Researcher: The target is an M67 family metallopeptidase from Nitrospirota, possibly just one domain of it. The site mixes aromatic and other nonpolar side chains with charged and polar ones. How does a binder cover the oily parts without stranding groups that would rather be in water?

The target sequence is: MSKCDPSHFSAKLIIPGHFLTEIILHCQEQSPYEACGILAGKNNVVEKVFKMTNVEKSSVSYLMDSREQFIAMKEMSGLGLAMVAIYHSHPVSSAYPSPKDISLAFYPDTFHVIVSLASGAAVIKAFEIKDGVREIEIIETH

The starting design, a minibinder of 64 residues, is: QEKERLEVIEKMIKKLAKENGVPPEYVEFMLRMFRDLADDPDISLEDLLFLIEQLIDQFSKPNQ

In silico complex, binder last:
């Protein structure tokens, strides 16, 4: 553990275990549609999950409801939290961003969490999408 | 009232996006979102303008 790829060491997303459970459950409940939401927090530490409605009702794309985004952003501001990550699910594909996910990754300094349900057990990965795709480490805490 | 709010909102989005170098696809995303929000009577213009500024700041963070 003393030697790590610098690209994997450069950024980490810290998620308390109960939030990971909440995210996975939300993604499972919405299958076969893509689920989506916002992970709010400080210093790459998730402190709150905002589950969002996918207004496209699609298995291959998502768009967060505008009113829910507004409410979440206003609440984040009032709590002193930032948008640390956006998550969405892939009900039938792997946990890797699609070309569409990459083209729509316009929140700078926000990680992208993808939950795949393709293999029965949920597979969760996080990415930095800036001049390419770089997987980052998720640190589950308790 | 709602028509006037939408005109103010769209003008502000376009002005701030131009001033901050926000790419056109992000501007279109904002215009779509705020068009939906402008129709909601429970959301004040002040709140909408505040959110515009927050998103412009997020979308304009320098890569340099």
């Amino acid at each position: 553990m003393s030697k790590c790829d610098p690209s994997h060491f450069s950024a980490k997303l810290i998620i308390p275990g109960h939030f990971l459970t909440e995210i996975i459950l939300h993604c499972q409940e919405q299958s076969p549609y893509e689920a989506c939401g916002i992970l709010a927090g400080k210093n790459n530490v998730v402190e709150k999950v905002f589950k969002m409605t996918n207004v496209e009702k699609s298995s291959v794309s998502y768009l967060m409801d505008s009113r829910e985004q507004f409410i979440a952003m206003k609440e984040m501001s009032g709590l002193g939290l930032a948008m640390v990550a956006i998550y969405h699910s892939h009900p039938v594909s792997s946990a890797y961003p699609s070309p569409k996910d990459i083209s729509l990754a316009f929140y700078p300094d926000t990680f992208h969490v993808i939950v795949s349900l393709a293999s029965g057990a949920a597979v969760i990965k996080a990415f930095e999408i800036k001049d390419g795709v770089r997987e980052i480490e998720i640190i589950e805490t308790h | 009232q709602e028509k006037e709010r939408l005109e103010v909102i769209e003008k502000m989005i376009k002005k701030l996006a131009k001033e901050n170098g926000v790419p056109p696809e992000y501007v279109e995303f904002m215009l779509r979102m705020f068009r939906d929000l402008a129709d909601d009577p429970d959301i004040s213009l002040e709140d909408l303008l505040f959110l515009i500024e927050q998103l412009i700041d997020q979308f304009s963070k320098p890569n340099q």

Modeller: All the structures and binding effects here come from computation, not measurement. The target offers a helical stretch bearing Ser66, Arg67, Gln69, Phe70, Met73, Lys74 and Ser77, and a loop bearing Phe106 and Tyr107. The binder meets them mainly with its second and third helices and the loop between. Each trial mutates the running best and is compared with it.

Researcher: Take the binder's Met33 to Ser with Leu37 to Met. What is the impact on binding strength?

Modeller: Predicted binding strength decreases. Both sit in the second helix, where Met33 lies against the target's Ser66 and Gln69, and Leu37 against Ser66, Arg67 and Phe70. The mutant cannot be placed confidently on the target, so there are no new contacts to read. Lost nonpolar cover is a plausible cause, but either mutation could be responsible.

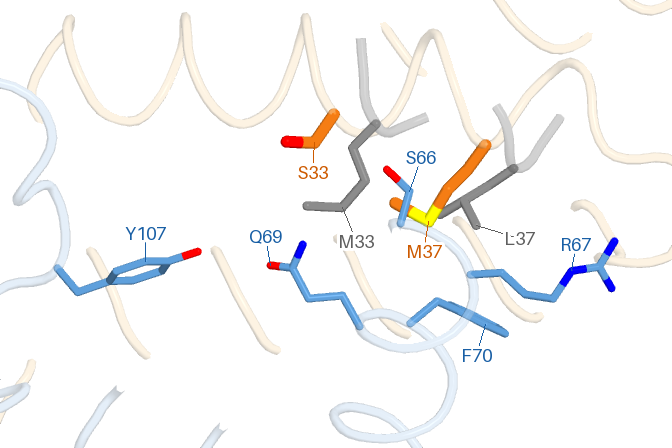
Leu37 to Met and Met33 to Ser near the target's Ser66, Arg67, Gln69 and Phe70, with old side chains gray, new ones orange and target residues blue. Only one of the repeated predictions is pictured each time, with dashes for its possible hydrogen bonds; the discussion ignores those that don't recur across predictions.

Researcher: Arg32 to Ala: gain, loss or wash?

Modeller: A predicted wash. Arg32, in the second helix, only grazes the target's Leu63, and alanine makes no lasting contact. The binder's Asn63 picks up the target's Lys130, without evident benefit. The starting design stays.

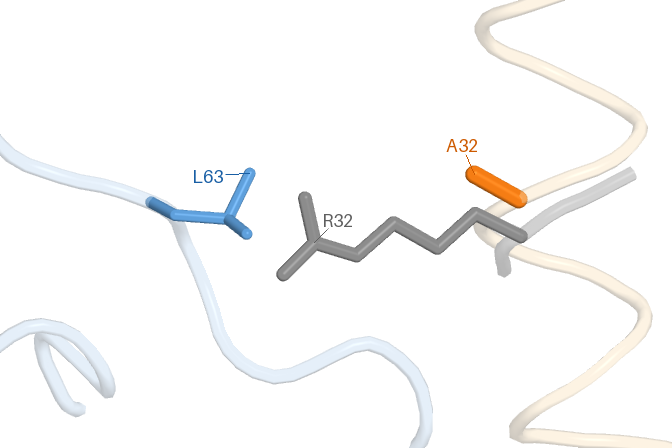
Arg32 to Ala, with the target's Leu63.

Researcher: How would you categorise Gln54 to Thr?

Modeller: Affinity-neutral in the prediction. Gln54, in the third helix, brushes the target's Ser77, and the shorter threonine has no steady partner. There seems to be little to lose here, and the mutation is not kept.

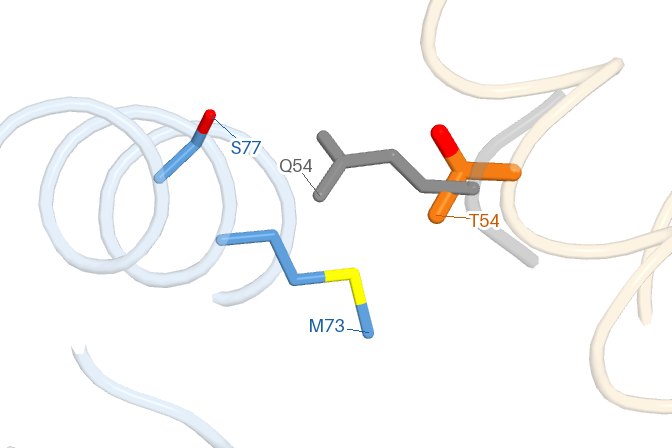
Gln54 to Thr, with the target's Met73 and Ser77.

Researcher: Is Leu51 to Phe with Pro62 to Ala deleterious to binding?

Modeller: No, it is predicted to be advantageous, and both mutations enter the running best. Leu51, in the third helix, rests on the target's Phe70 and Met73. Phenylalanine keeps those partners and offers a broader face, which should suit an aromatic ring and a polarisable sulfur. In the binder's tail, Ala62 reaches the target's Pro108, where proline had no stable contact. Either change could supply the gain.

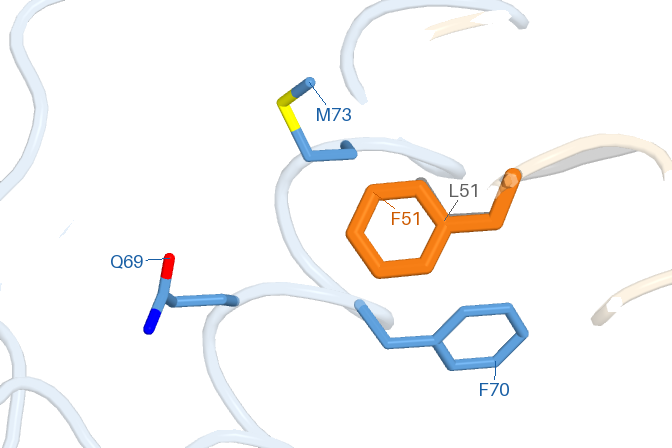
Leu51 to Phe, with the target's Gln69, Phe70 and Met73.

Researcher: What do Asp40 to Asn and Asp47 to Glu do to binding strength?

Modeller: It falls in the prediction. Asp40, in the connecting loop, forms a salt bridge with the target's Arg67, which neutral asparagine hardly reaches. In the third helix, Glu47 preserves both the contact with Phe70 and the salt bridge to Lys74. That points to the lost charge at 40, although a cost from lengthening 47 cannot be excluded.

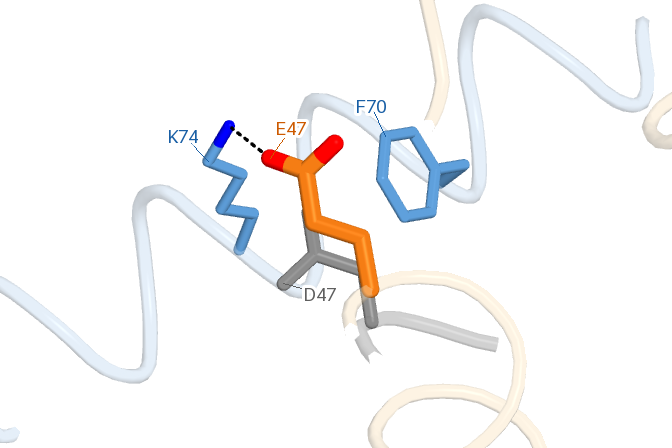
Asp47 to Glu, with the target's Phe70 and Lys74.

Researcher: Glu25 to Ala with Ile43 to Val: gain, loss or wash?

Modeller: A predicted loss. Both side chains shrink but keep their target partners, Phe106 for position 25 in the second helix and Phe70 for position 43 in the loop. Elsewhere, the binder's Phe59 comes away from Phe106 and Tyr107. The binder may sit differently, but neither mutation can be singled out.

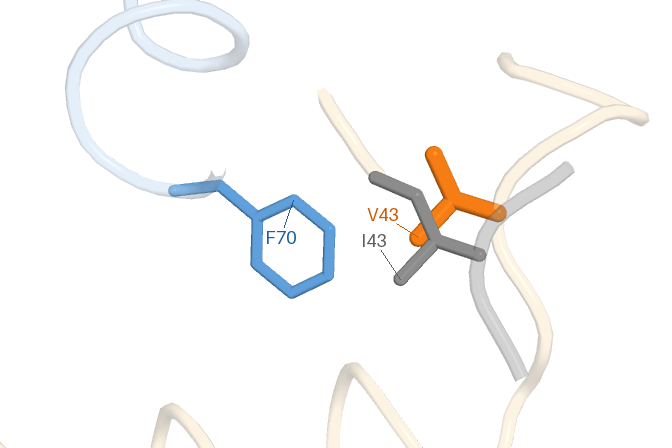
Ile43 to Val, with the target's Phe70.

Researcher: Which category does Phe29 to Thr belong in?

Modeller: Affinity-reducing, as modelled. Phe29, in the second helix, lies against the target's Phe106. Threonine still touches that ring and the binder's Met30 joins in, but Glu25 loses it, and Phe59 loses both Phe106 and Tyr107. I infer that a large ring at 29 supports this aromatic cluster in a way a small, branched residue cannot.

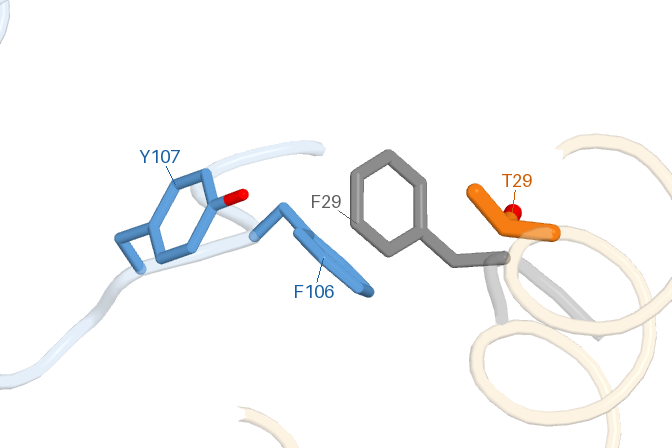
Phe29 to Thr, with the target's Phe106 and Tyr107.

Researcher: Is Phe50 to Trp deleterious?

Modeller: No, the prediction makes it advantageous, and Trp50 joins the running best. From the third helix, phenylalanine only skims the target's Ser77. Tryptophan spreads across Phe70, Met73, Lys74 and Ser77. Its larger double ring probably covers surface that was out of reach, including the hydrocarbon stem of the lysine.

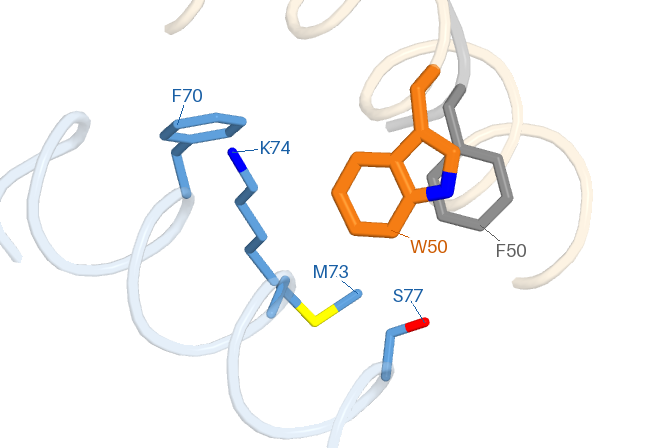
Phe50 to Trp, with the target's Phe70, Met73, Lys74 and Ser77.

Researcher: What is the impact of Glu25 to Leu with Ser60 to Ala?

Modeller: Predicted binding strength is essentially unaffected. Leucine touches the target's Phe106 as glutamate does, and position 60, in the third helix, has no persistent contact in either form. Making these positions more nonpolar brings no apparent reward, so neither mutation is kept.

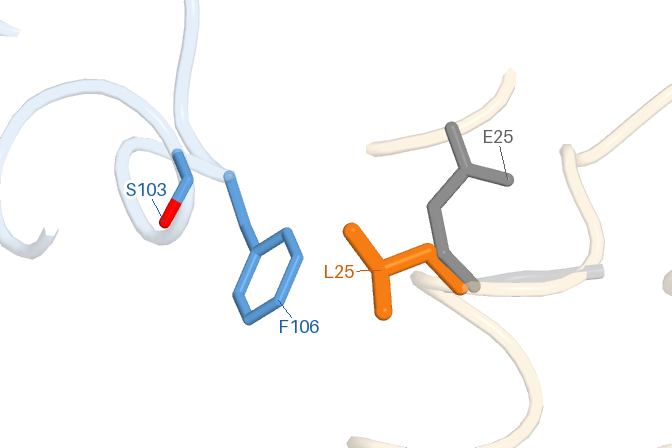
Glu25 to Leu, with the target's Ser103 and Phe106.

Researcher: Met33 to Ser with Asp47 to Gln: gain, loss or wash?

Modeller: A large predicted loss. Serine keeps only a faint contact with the target's Ser66, while glutamine stays against Phe70 but gives up the salt bridge to Lys74. The disturbance spreads: the binder's Leu37 leaves Phe70, Leu55 leaves Tyr107 and Phe59 leaves Phe106. Removing packing and a charge pair together may loosen the whole interface.

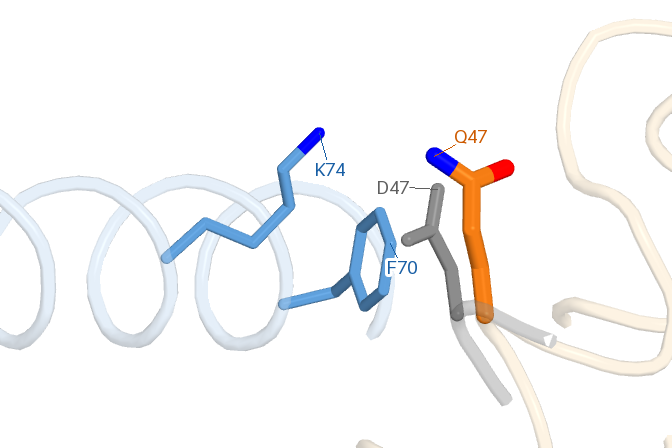
Asp47 to Gln, with the target's Phe70 and Lys74.

Researcher: And how do you classify Met33 to Thr on its own?

Modeller: It is predicted to be affinity-reducing. Methionine lies against the target's Ser66, whereas threonine scarcely meets it. This isolates position 33 and suggests that it needs a long, nonpolar side chain, which fits both serine trials too. Threonine is also less comfortable in a helix.

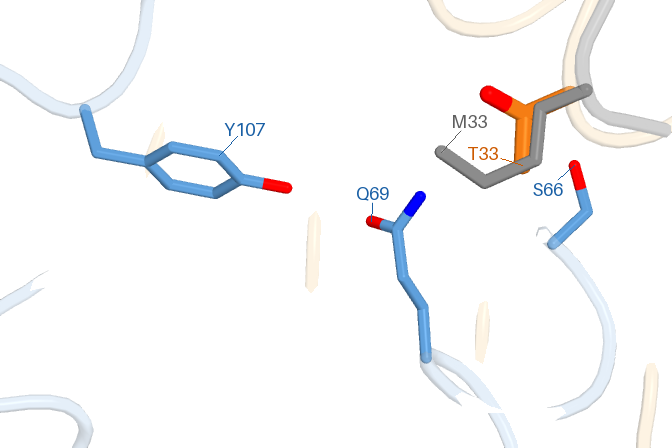
Met33 to Thr, with the target's Ser66, Gln69 and Tyr107.

Researcher: Is Leu37 to Ala with Ile43 to Leu deleterious?

Modeller: Yes, strongly so in the prediction, and no reliable bound arrangement emerges. In the running best, both residues touch the target's Phe70, and Leu37 also covers Ser66 and Arg67. Alanine removes most of a side chain while leucine shifts a branch point, so the pair probably spoils the fit around that ring.

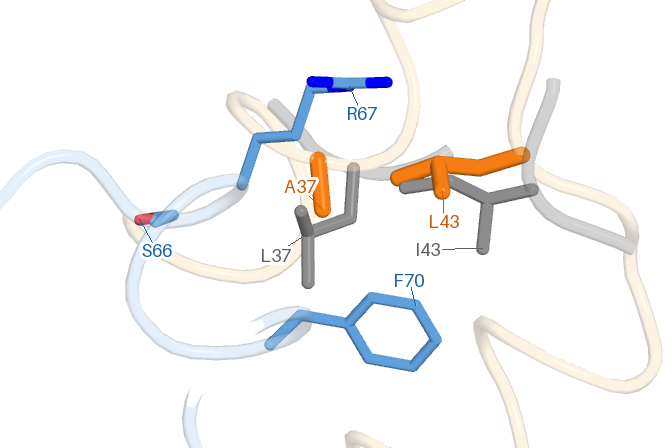
Leu37 to Ala and Ile43 to Leu, with the target's Ser66, Arg67 and Phe70.

Researcher: How does binding strength respond to Leu37 to Asn with Asp47 to Ser?

Modeller: It is computed to drop sharply, again without a trustworthy placement. Asparagine puts a polar amide where leucine met the target's Phe70, and serine lacks the charge that paired with Lys74. Every replacement of Leu37 so far accompanies a predicted loss, but always alongside another mutation, so its own share is uncertain.

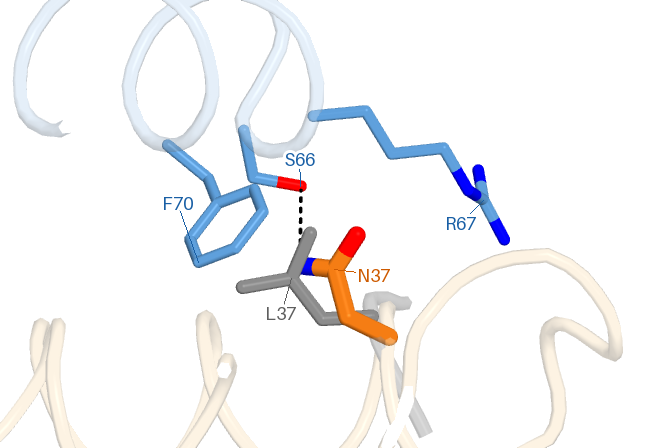
Leu37 to Asn, with the target's Ser66, Arg67 and Phe70.

Researcher: Trp50 to Arg: gain, loss or wash?

Modeller: A loss, as predicted for this variant. Arginine holds none of tryptophan's contacts with the target's Phe70, Met73, Lys74 and Ser77, and added packing between the binder's Asp36 and the target's Ser66 does not compensate. Length alone seems no substitute for a broad ring, and a positive charge near Lys74 may be unwelcome.

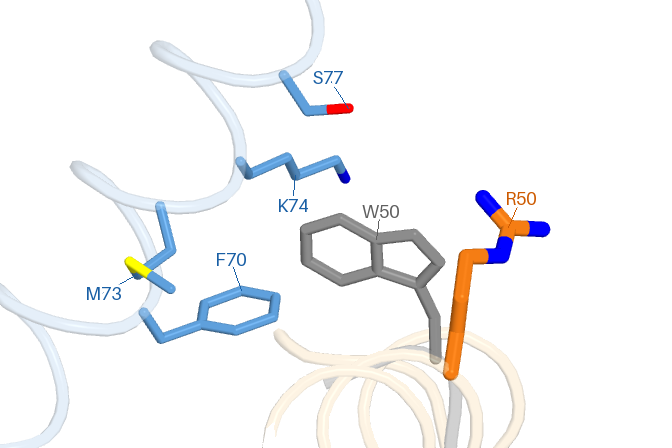
Trp50 to Arg, with the target's Phe70, Met73, Lys74 and Ser77.

Researcher: Where would you place Glu25 to Ile?

Modeller: It is modelled as affinity-neutral and is not kept. Isoleucine has a more tenuous contact with the target's Phe106, while the binder's Asp42 gains a salt bridge to Arg67. These might offset each other. Together with the leucine variant, this suggests that the charge at 25 is dispensable.

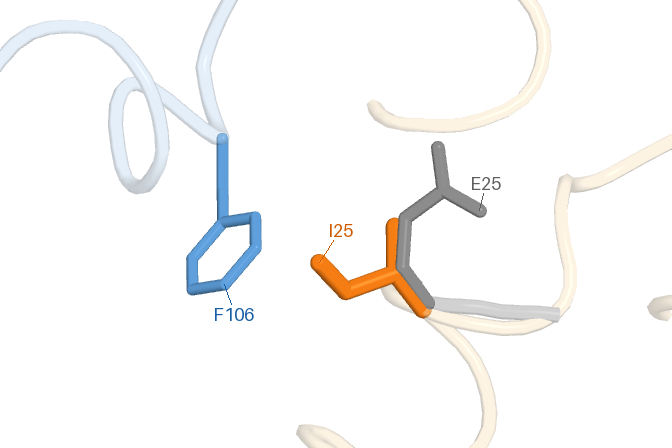
Glu25 to Ile, with the target's Phe106.

Researcher: Is Gln58 to Ala deleterious?

Modeller: No, it is predicted to be neutral. Both residues touch the target's Tyr107 from the third helix, so the amide seems to add little in this setting. The running best retains Gln58.

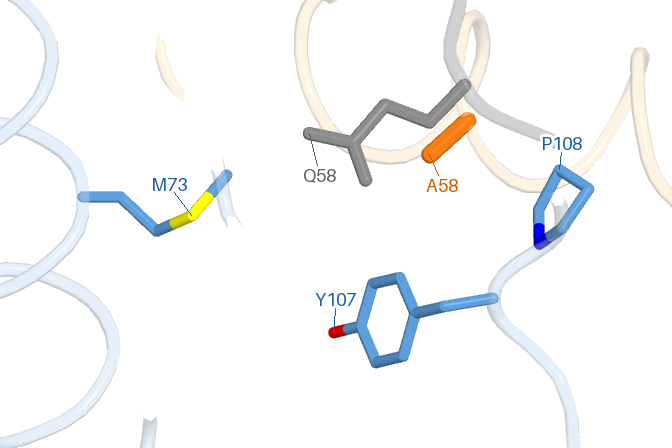
Gln58 to Ala, with the target's Met73, Tyr107 and Pro108.

Researcher: What is the impact of Phe29 to Tyr with Phe59 to Glu?

Modeller: Predicted binding strength increases, and both mutations are carried forward. Tyr29 keeps a ring against the target's Phe106, reaches Leu63 and hydrogen bonds to Gln69, presumably through its added hydroxyl. Glu59, in the third helix, gives up Phe106 but still touches Tyr107.

Elsewhere, the binder's Tyr26 now lies against Tyr107 and hydrogen bonds to it, and Gln58 hydrogen bonds to the target's Thr110. The binder's Leu37 loses Phe70, and Leu55 loses Tyr107. The new hydrogen bonds may outweigh the lost packing, but the credit belongs to the two mutations jointly.

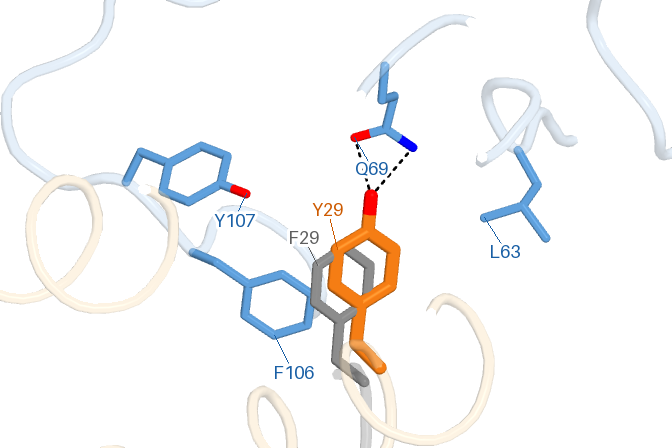
Phe29 to Tyr, with the target's Leu63, Gln69, Phe106 and Tyr107.

Researcher: Which design comes out best overall?

Modeller: That one, which combines Phe29 to Tyr, Phe50 to Trp, Leu51 to Phe, Phe59 to Glu and Pro62 to Ala. It is predicted to bind far better than the start, and its interface is modelled with confidence.

Its sequence is: QEKERLEVIEKMIKKLAKENGVPPEYVEYMLRMFRDLADDPDISLEDLLWFIEQLIDQESKANQ

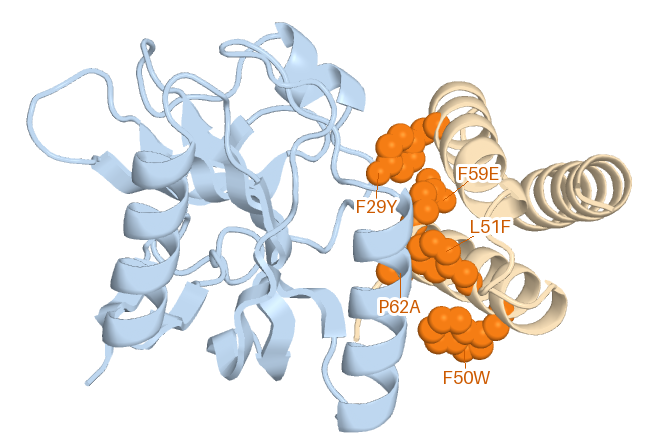
The final complex, with the target pale blue, the binder pale orange and the side chains that differ from the start as orange spheres.

Researcher: So what does this target want from a binder?

Modeller: The predictions favor broad aromatic cover for the target's Phe70 and Met73, supplied by the binder's Trp50 and Phe51, with Ile43 alongside. Trp50 is the one gain traced to a single mutation. Around the target's Phe106 and Tyr107 they favor rings at binder positions 26 and 29, where tyrosine can also hydrogen bond. Position 59 need not be aromatic, at least alongside Tyr29.

They also favor substantial nonpolar side chains, Met33 and Leu37, over the target's Ser66 and Arg67, and acids at binder positions 40 and 47 facing Arg67 and Lys74. The evidence for 37, 40, 43 and 47 comes only from paired mutations. Binder positions 25, 32, 54 and 60 look more forgiving.

The changes they disfavor are small polar residues at 29, 33 or 37, arginine at 50, and neutralising the acids that meet the target's positive charges.